Engineer: The target, an Hpt domain-containing protein from Flammeovirgaceae, presents a largely helical face where greasy side chains lie among acids and bases. How does a nanobody cover the former while accommodating the latter?

The target sequence is MAISTYPMDFSFTDTLFEGDKEGYIDFLSISIDEFESDFPKLKVALEDKDSDLFSAVKHKFSTRLHTFNLDTLERFMADVGANYKEDVNSVDPTMAWAELERHLRNILDTLNEKLSEIKNN

The starting nanobody, numbered sequentially along its chain, is QVQLQESGGGLVQAGGSLRLSCAASGSLSDILLLGWYRQAPGKQRELVAAIILEVFETYANSVKGRFTISRDNAANTVYLQMNSLKPEDTAVYYCNVQLLVSPRSAEEYWGQGTQVTVSS

The predicted pose of the binder on its target:
């Protein structure tokens, strides 16, 4: 049951892990763990008005977002980060996190669906 | 701009070992991929081994258990340890680095290649 049409692109990693099923399972599993444990630090940064933490977490995930061609999320994070760096009070932390959490949930659902697909092939 | 220099290739008998090195001209950051590719005469270039997002390793099926990719961050160098070499491993080996240079833009760098020849 595909519950997401979220635009996460696996073409790069499909090519790199071609013929390496176990390596791909490990990659997807650890990617899920990273999004679950580290991405929510953006919420902490927003709640604490910590622009440096927001930038650091955003920076860590930039390679991950590029790997999956997640341009919409990247642009949103860049916009929030720029506004936050200019004036921490210019960003509504509840509204910003709501949008980030929507992306996170879609990413996790999509990664888990992909992981199940790889395990069943 | 990053420049890559491979070394360590040469002629070796089947069953032997070689260690390839790829020295980068400076520190590498925002790394998408560090990899080794090879191209035998008349064949397409193929992935041999890669470190992806600094933590994930993958290997071509033909080299699993025989080749090991590794990195020395302090020396800005990527290695390929090749054991139990076979004549089928004969190829020019290329170092490849892909870096994120802006949030939506990546750049790819290639070395000039080093010849590995495995005699039977």
């Amino acid at each position: 049951m595909a519950i997401s049409t979220y635009p996460m692109d696996f073409s790069f990693t499909d090519t790199l892990f071609e013929g390496d099923k176990e390596g791909y399972i490990d990659f997807l599993s650890i990617s899920i763990d990273e999004f679950e444990s580290d991405f929510p630090k953006l919420k902490v940064a927003l709640e604490d008005k910590d622009s440096d933490l927001f930038s650091a977490v955003k920076h860590k995930f930039s390679t991950r977002l590029h790997t999956f061609n997640l341009d919409t999320l990247e642009r949103f994070m860049a916009d929030v980060g720029a506004n936050y760096k200019e004036d921490v009070n210019s960003v509504d932390p509840t509204m910003a996190w709501a949008e980030l959490e929507r992306h996170l949930r879609n990413i996790l659902d999509t990664l888990n669906e992909k992981l199940s697909e790889i395990k069943n092939n | 701009q990053v420049q890559l220099q491979e070394s360590g290739g040469g002629l070796v008998q089947a069953g032997g070992s070689l260690r390839l090195s790829c020295a980068a001209s400076g520190s590498l950051s925002d790394i998408l991929l560090l990899g080794w590719y090879r191209q035998a005469p008349g064949k397409q270039r193929e992935l041999v081994a890669a470190i992806i997002l600094e933590v994930f390793e993958t290997y071509a099926n033909s080299v699993k258990g025989r080749f090991t990719i590794s990195r020395d961050n302090a020396a800005n160098t990527v290695y390929l340890q090749m054991n139990s070499l076979k004549p089928e491993d004969t190829a020019v080996y290329y170092c490849n680095v892909q870096l994120l240079v802006s949030p939506r833009s990546a750049e790819e760098y290639w070395g000039q290649g080093t010849q590995v020849t495995v005699s039977s």

Analyst: All structures and effects here are computed and may not reflect real binding. Initially, CDR1 and CDR2 cover target L16, F17, F27 and T63, while CDR3 reaches target H66, E74 and R75.

Engineer: Does L32->I/R104->N/A106->V impair binding?

Analyst: Yes, predicted binding is impaired. In CDR1, I32 adds target F12, and V106 keeps target H66. But N104 in CDR3 gives up arginine's salt bridge to target E74 and its packing there, a possible cost.

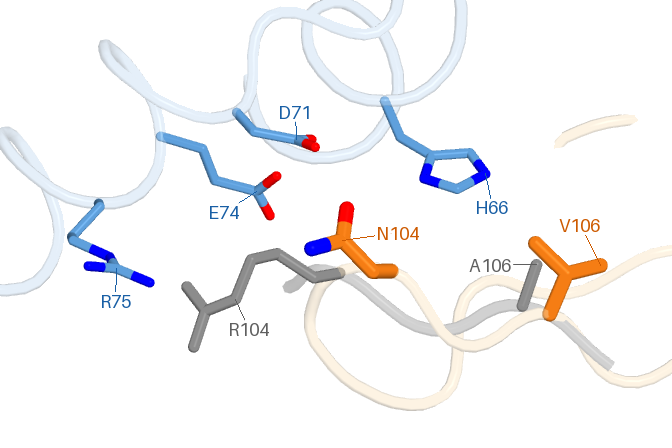
R104->N/A106->V near target H66, E74 and R75, with old side chains gray, new ones orange and target residues blue. The close-ups each come from a single predicted structure, whose polar contacts are dashed; some don't hold up in repeat predictions, and the text doesn't count them.

Engineer: Does F56->V/P103->I/R104->G/S105->V undermine what the starting design does well?

Analyst: Yes, severely in the predictions. V56 in CDR2 trades target I30 for F17 and G23, and the nanobody shifts. CDR3 leaves target E74, while binder D30 loses its hydrogen bond to target H59. No single substitution can be blamed.

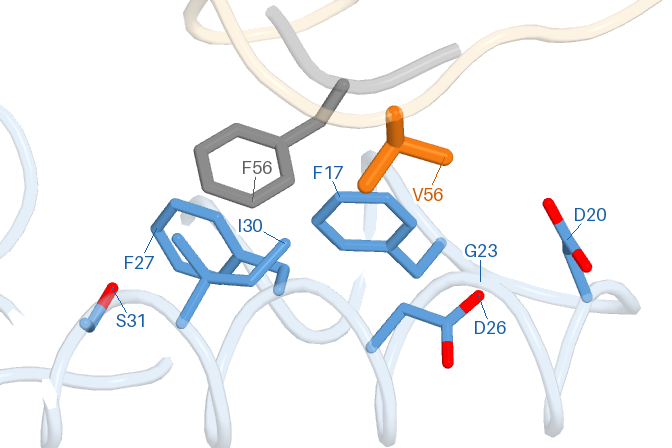
F56->V beside target F17, G23, F27 and I30.

Engineer: Does I31->V/L32->G/L33->D/L100->I leave binding intact?

Analyst: No, predicted binding falls sharply, with no reliable docking. Glycine removes the side chain covering target T63 and H66, and aspartate puts charge where leucine met target L16. Either could be costly.

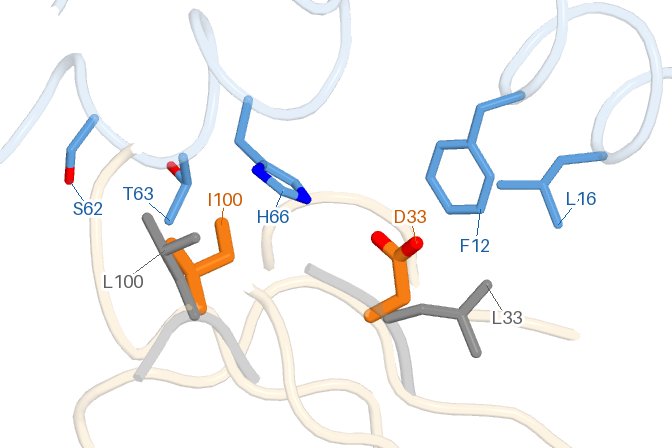
L100->I/L33->D overlaid on the starting pose, near target L16, T63 and H66.

Engineer: Does L32->Y/L53->Y/P103->S/R104->E make a weaker binder?

Analyst: Yes, weaker as modelled, although both tyrosines hydrogen-bond to target T67. E104 swaps the salt bridge with target E74 for one with R75, but sits near the target's acidic D71 and E74, where repulsion may offset the gains.

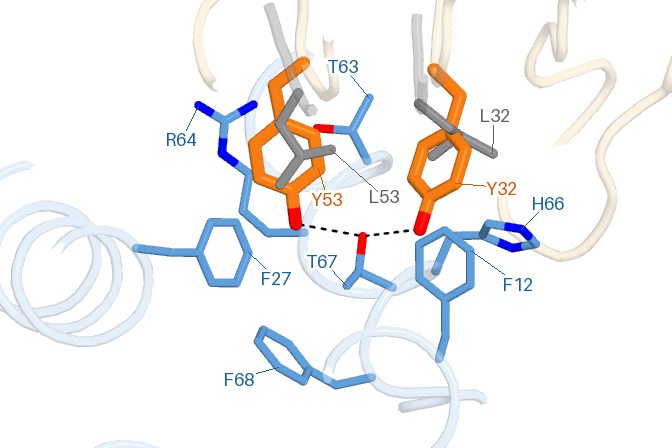
L53->Y/L32->Y around target T63, H66 and T67.

Engineer: Does L32->F/I52->L/F56->Y/L100->G reduce binding?

Analyst: Yes, a large reduction is predicted. Y56 gains a hydrogen bond to target E34 and L52 reaches more hydrophobic residues, but G100 abandons target S62, T63 and H66. Losing that leucine plausibly contributes to the accompanying shift in pose.

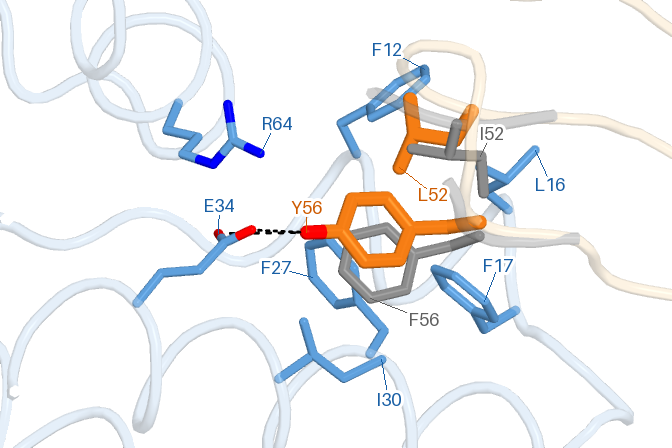
F56->Y/I52->L near target F17, F27 and E34.

Engineer: Should I prioritize L53->Y/Q98->W/A106->L?

Analyst: No, expected binding falls. Y53 again hydrogen-bonds to target T67 and W98 rests against target F12, while L106 only grazes target H66 and binder P103 leaves target E74. The contacts offer no clear cause.

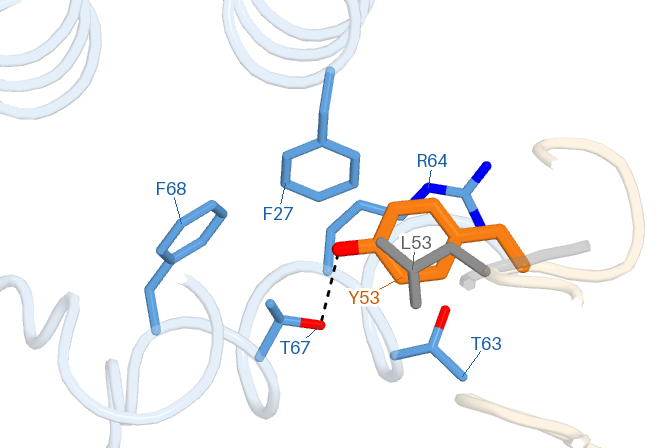
L53->Y beside target F27, R64 and T67.

Engineer: Does L33->I/F56->E/T58->R/Q98->N impair binding?

Analyst: Yes, heavily in the predictions, which find no convincing arrangement. F56 lies against target F27 and I30, and T58 against target F17 while hydrogen-bonding to D20. Charges probably suit this oily patch poorly, because burial strips away their water.

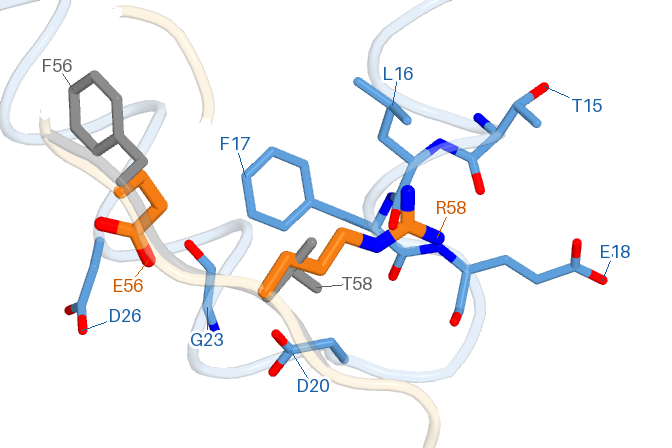
T58->R/F56->E overlaid on the starting pose, near target F17, D20 and D26.

Engineer: Does V55->E/P103->I/R104->G/A106->S undermine the starting design?

Analyst: No, it builds on it, with better predicted binding. Where valine made no lasting contact, E55 in CDR2 forms a salt bridge with target R64, despite the target's nearby E34. I103 extends proline's contact with target E74 to D71 and R75, perhaps compensating for the lost arginine, while G104 and S106 only skim the surface. The credit is shared, and this mutant becomes the current lead.

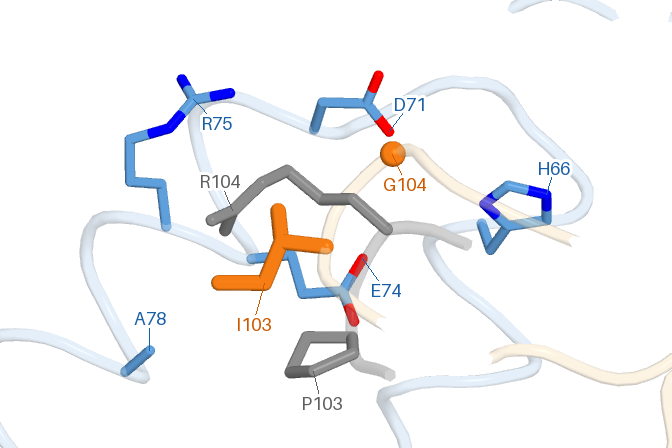
R104->G/P103->I beside target D71, E74 and R75.

Engineer: Does I31->E/E57->Y/G104->Y leave the current lead's binding intact?

Analyst: No, modelled binding suffers. Positions 31 and 57 contribute little contact before or after. Y104 settles against target R75 while binder I103 loses target D71 and R75, suggesting that the ring displaces its neighbor.

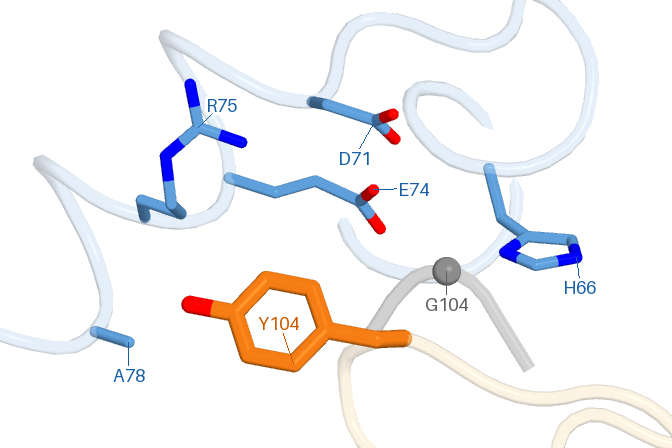
G104->Y near target D71, E74 and R75.

Engineer: Does I31->N/F56->W/T58->N/S106->T make a weaker binder?

Analyst: Yes, far weaker by prediction, with no trustworthy pose. Tryptophan may crowd target F27 and I30, and asparagine lacks the methyl group that threonine can offer target F17. Both explanations are tentative.

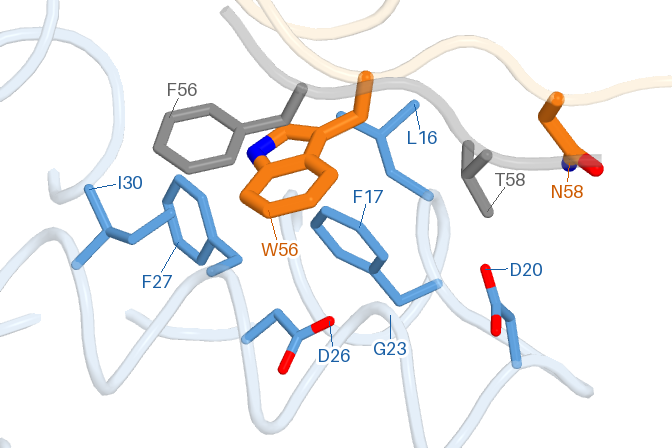
F56->W/T58->N near target F17, D20 and F27.

Engineer: Does L33->Y/E55->I/G104->A/S105->K reduce binding?

Analyst: Yes, computed binding drops. Y33 loses target L16, and I55 cannot form a salt bridge with target R64. A104 gains packing and a backbone hydrogen bond to target E74, but binder I103 slips off target D71 and E74. The losses apparently dominate.

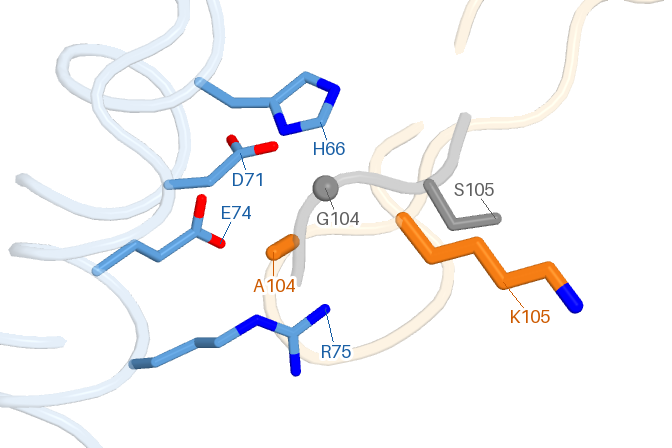
G104->A/S105->K near target H66, D71 and E74.

Engineer: Should I prioritize D30->P/E55->D/I103->V/S106->L?

Analyst: No, expected binding falls steeply. D55 and V103 keep their predecessors' partners, and L106 meets target H66. Suspicion falls on P30 in CDR1, since the hydrogen bond to target H59 disappears and binder L32 leaves target T63.

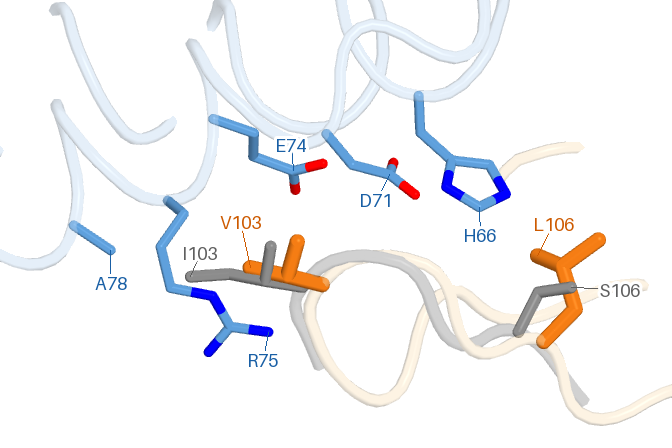
I103->V/S106->L beside target H66, E74 and R75.

Engineer: Does L32->I/I52->V/F56->V impair binding?

Analyst: No, predicted binding improves, and this mutant becomes the current lead. I32 adds target F12, V52 adds target F27, and V56 exchanges target I30 for F17, G23 and D26. Compact, branched side chains may nestle closer here. I32 and V56 each appeared in an earlier losing mutant, so their company evidently matters.

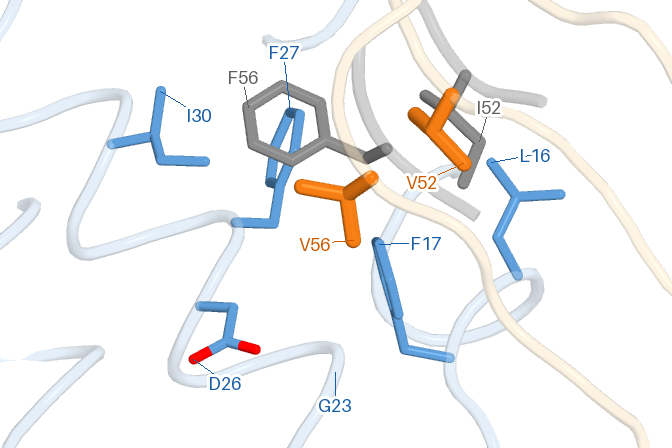
F56->V/I52->V against target L16, F17, G23 and F27.

Engineer: Does I32->M/L53->I/E55->G undermine what the current lead does well?

Analyst: Yes, greatly, according to the predictions. M32 adds target T67 and I53 keeps leucine's partners, but G55 forfeits both the salt bridge to target R64 and packing against target I30. Binder V52 also leaves target F17, so glycine may loosen CDR2.

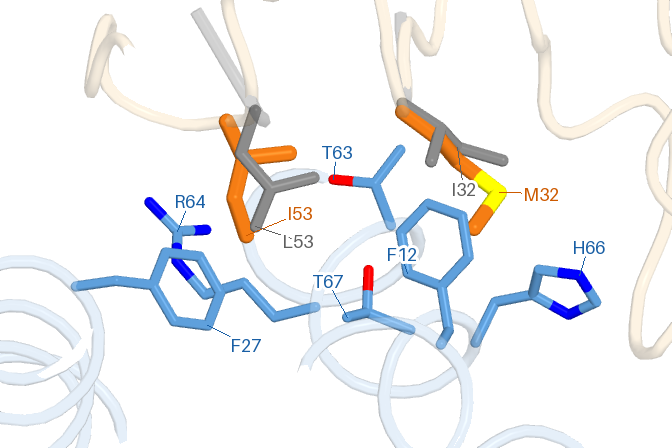
I32->M/L53->I near target F12, F27, T63 and T67.

Engineer: Does L33->R/E55->T/S106->Y leave binding intact?

Analyst: No, predicted binding drops drastically and no dependable pose emerges. Arginine brings charge to the position facing target L16, threonine cannot form a salt bridge with target R64, and tyrosine adds bulk by target H66. Any could contribute.

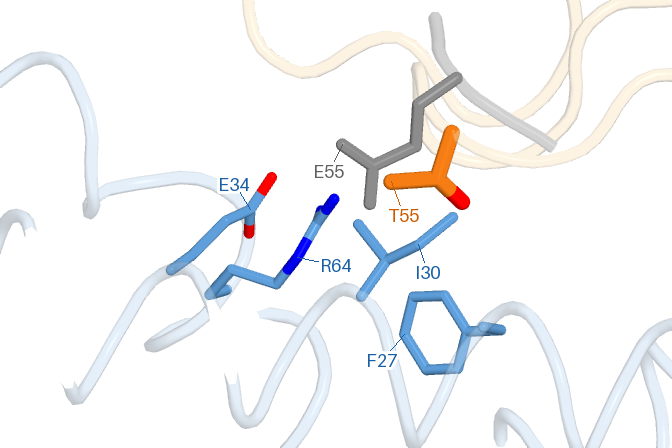
E55->T near target I30, E34 and R64.

Engineer: Which design comes out best, and what does this target want?

Analyst: The best combines V55->E/P103->I/R104->G/A106->S with L32->I/I52->V/F56->V. It has a confidently modelled interface and far better predicted binding than the start.

Its sequence is QVQLQESGGGLVQAGGSLRLSCAASGSLSDIILLGWYRQAPGKQRELVAAIVLEEVETYANSVKGRFTISRDNAANTVYLQMNSLKPEDTAVYYCNVQLLVSIGSSEEYWGQGTQVTVSS

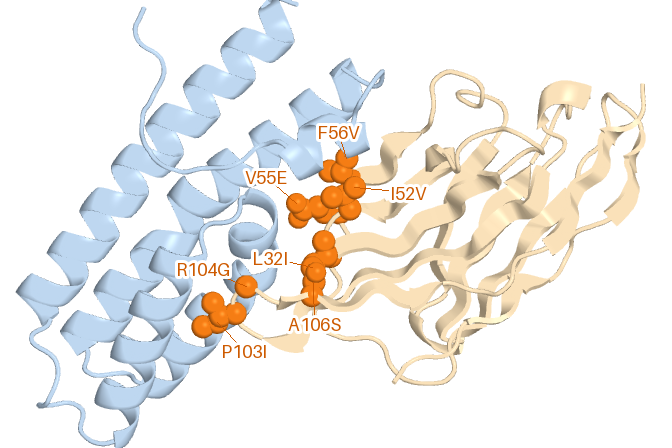
The final complex, with the target pale blue, the binder pale orange and side chains that differ from the start as orange spheres.

Analyst: The predictions favor aliphatic side chains over the target's F12, L16, F17 and F27, supplied by binder I32, L33, V52, L53 and V56. They also favor binder L100 against target S62, T63 and H66, and binder I103 across target D71, E74 and R75, with small residues at 104 and 106.

Polar partners complete the interface. Binder D30 hydrogen-bonds to target H59, binder E55 pairs with target R64, and binder T58 and framework K64 hold target D20.

Since substitutions always come in groups, the cautions are inferences. The predictions disfavor charge at binder positions 33 and 56, glycine at 32 or 100, replacing D30 or T58, and losing the acid at 55. Every mutant introducing an aromatic ring also has poorer predicted binding, even when it gains hydrogen bonds.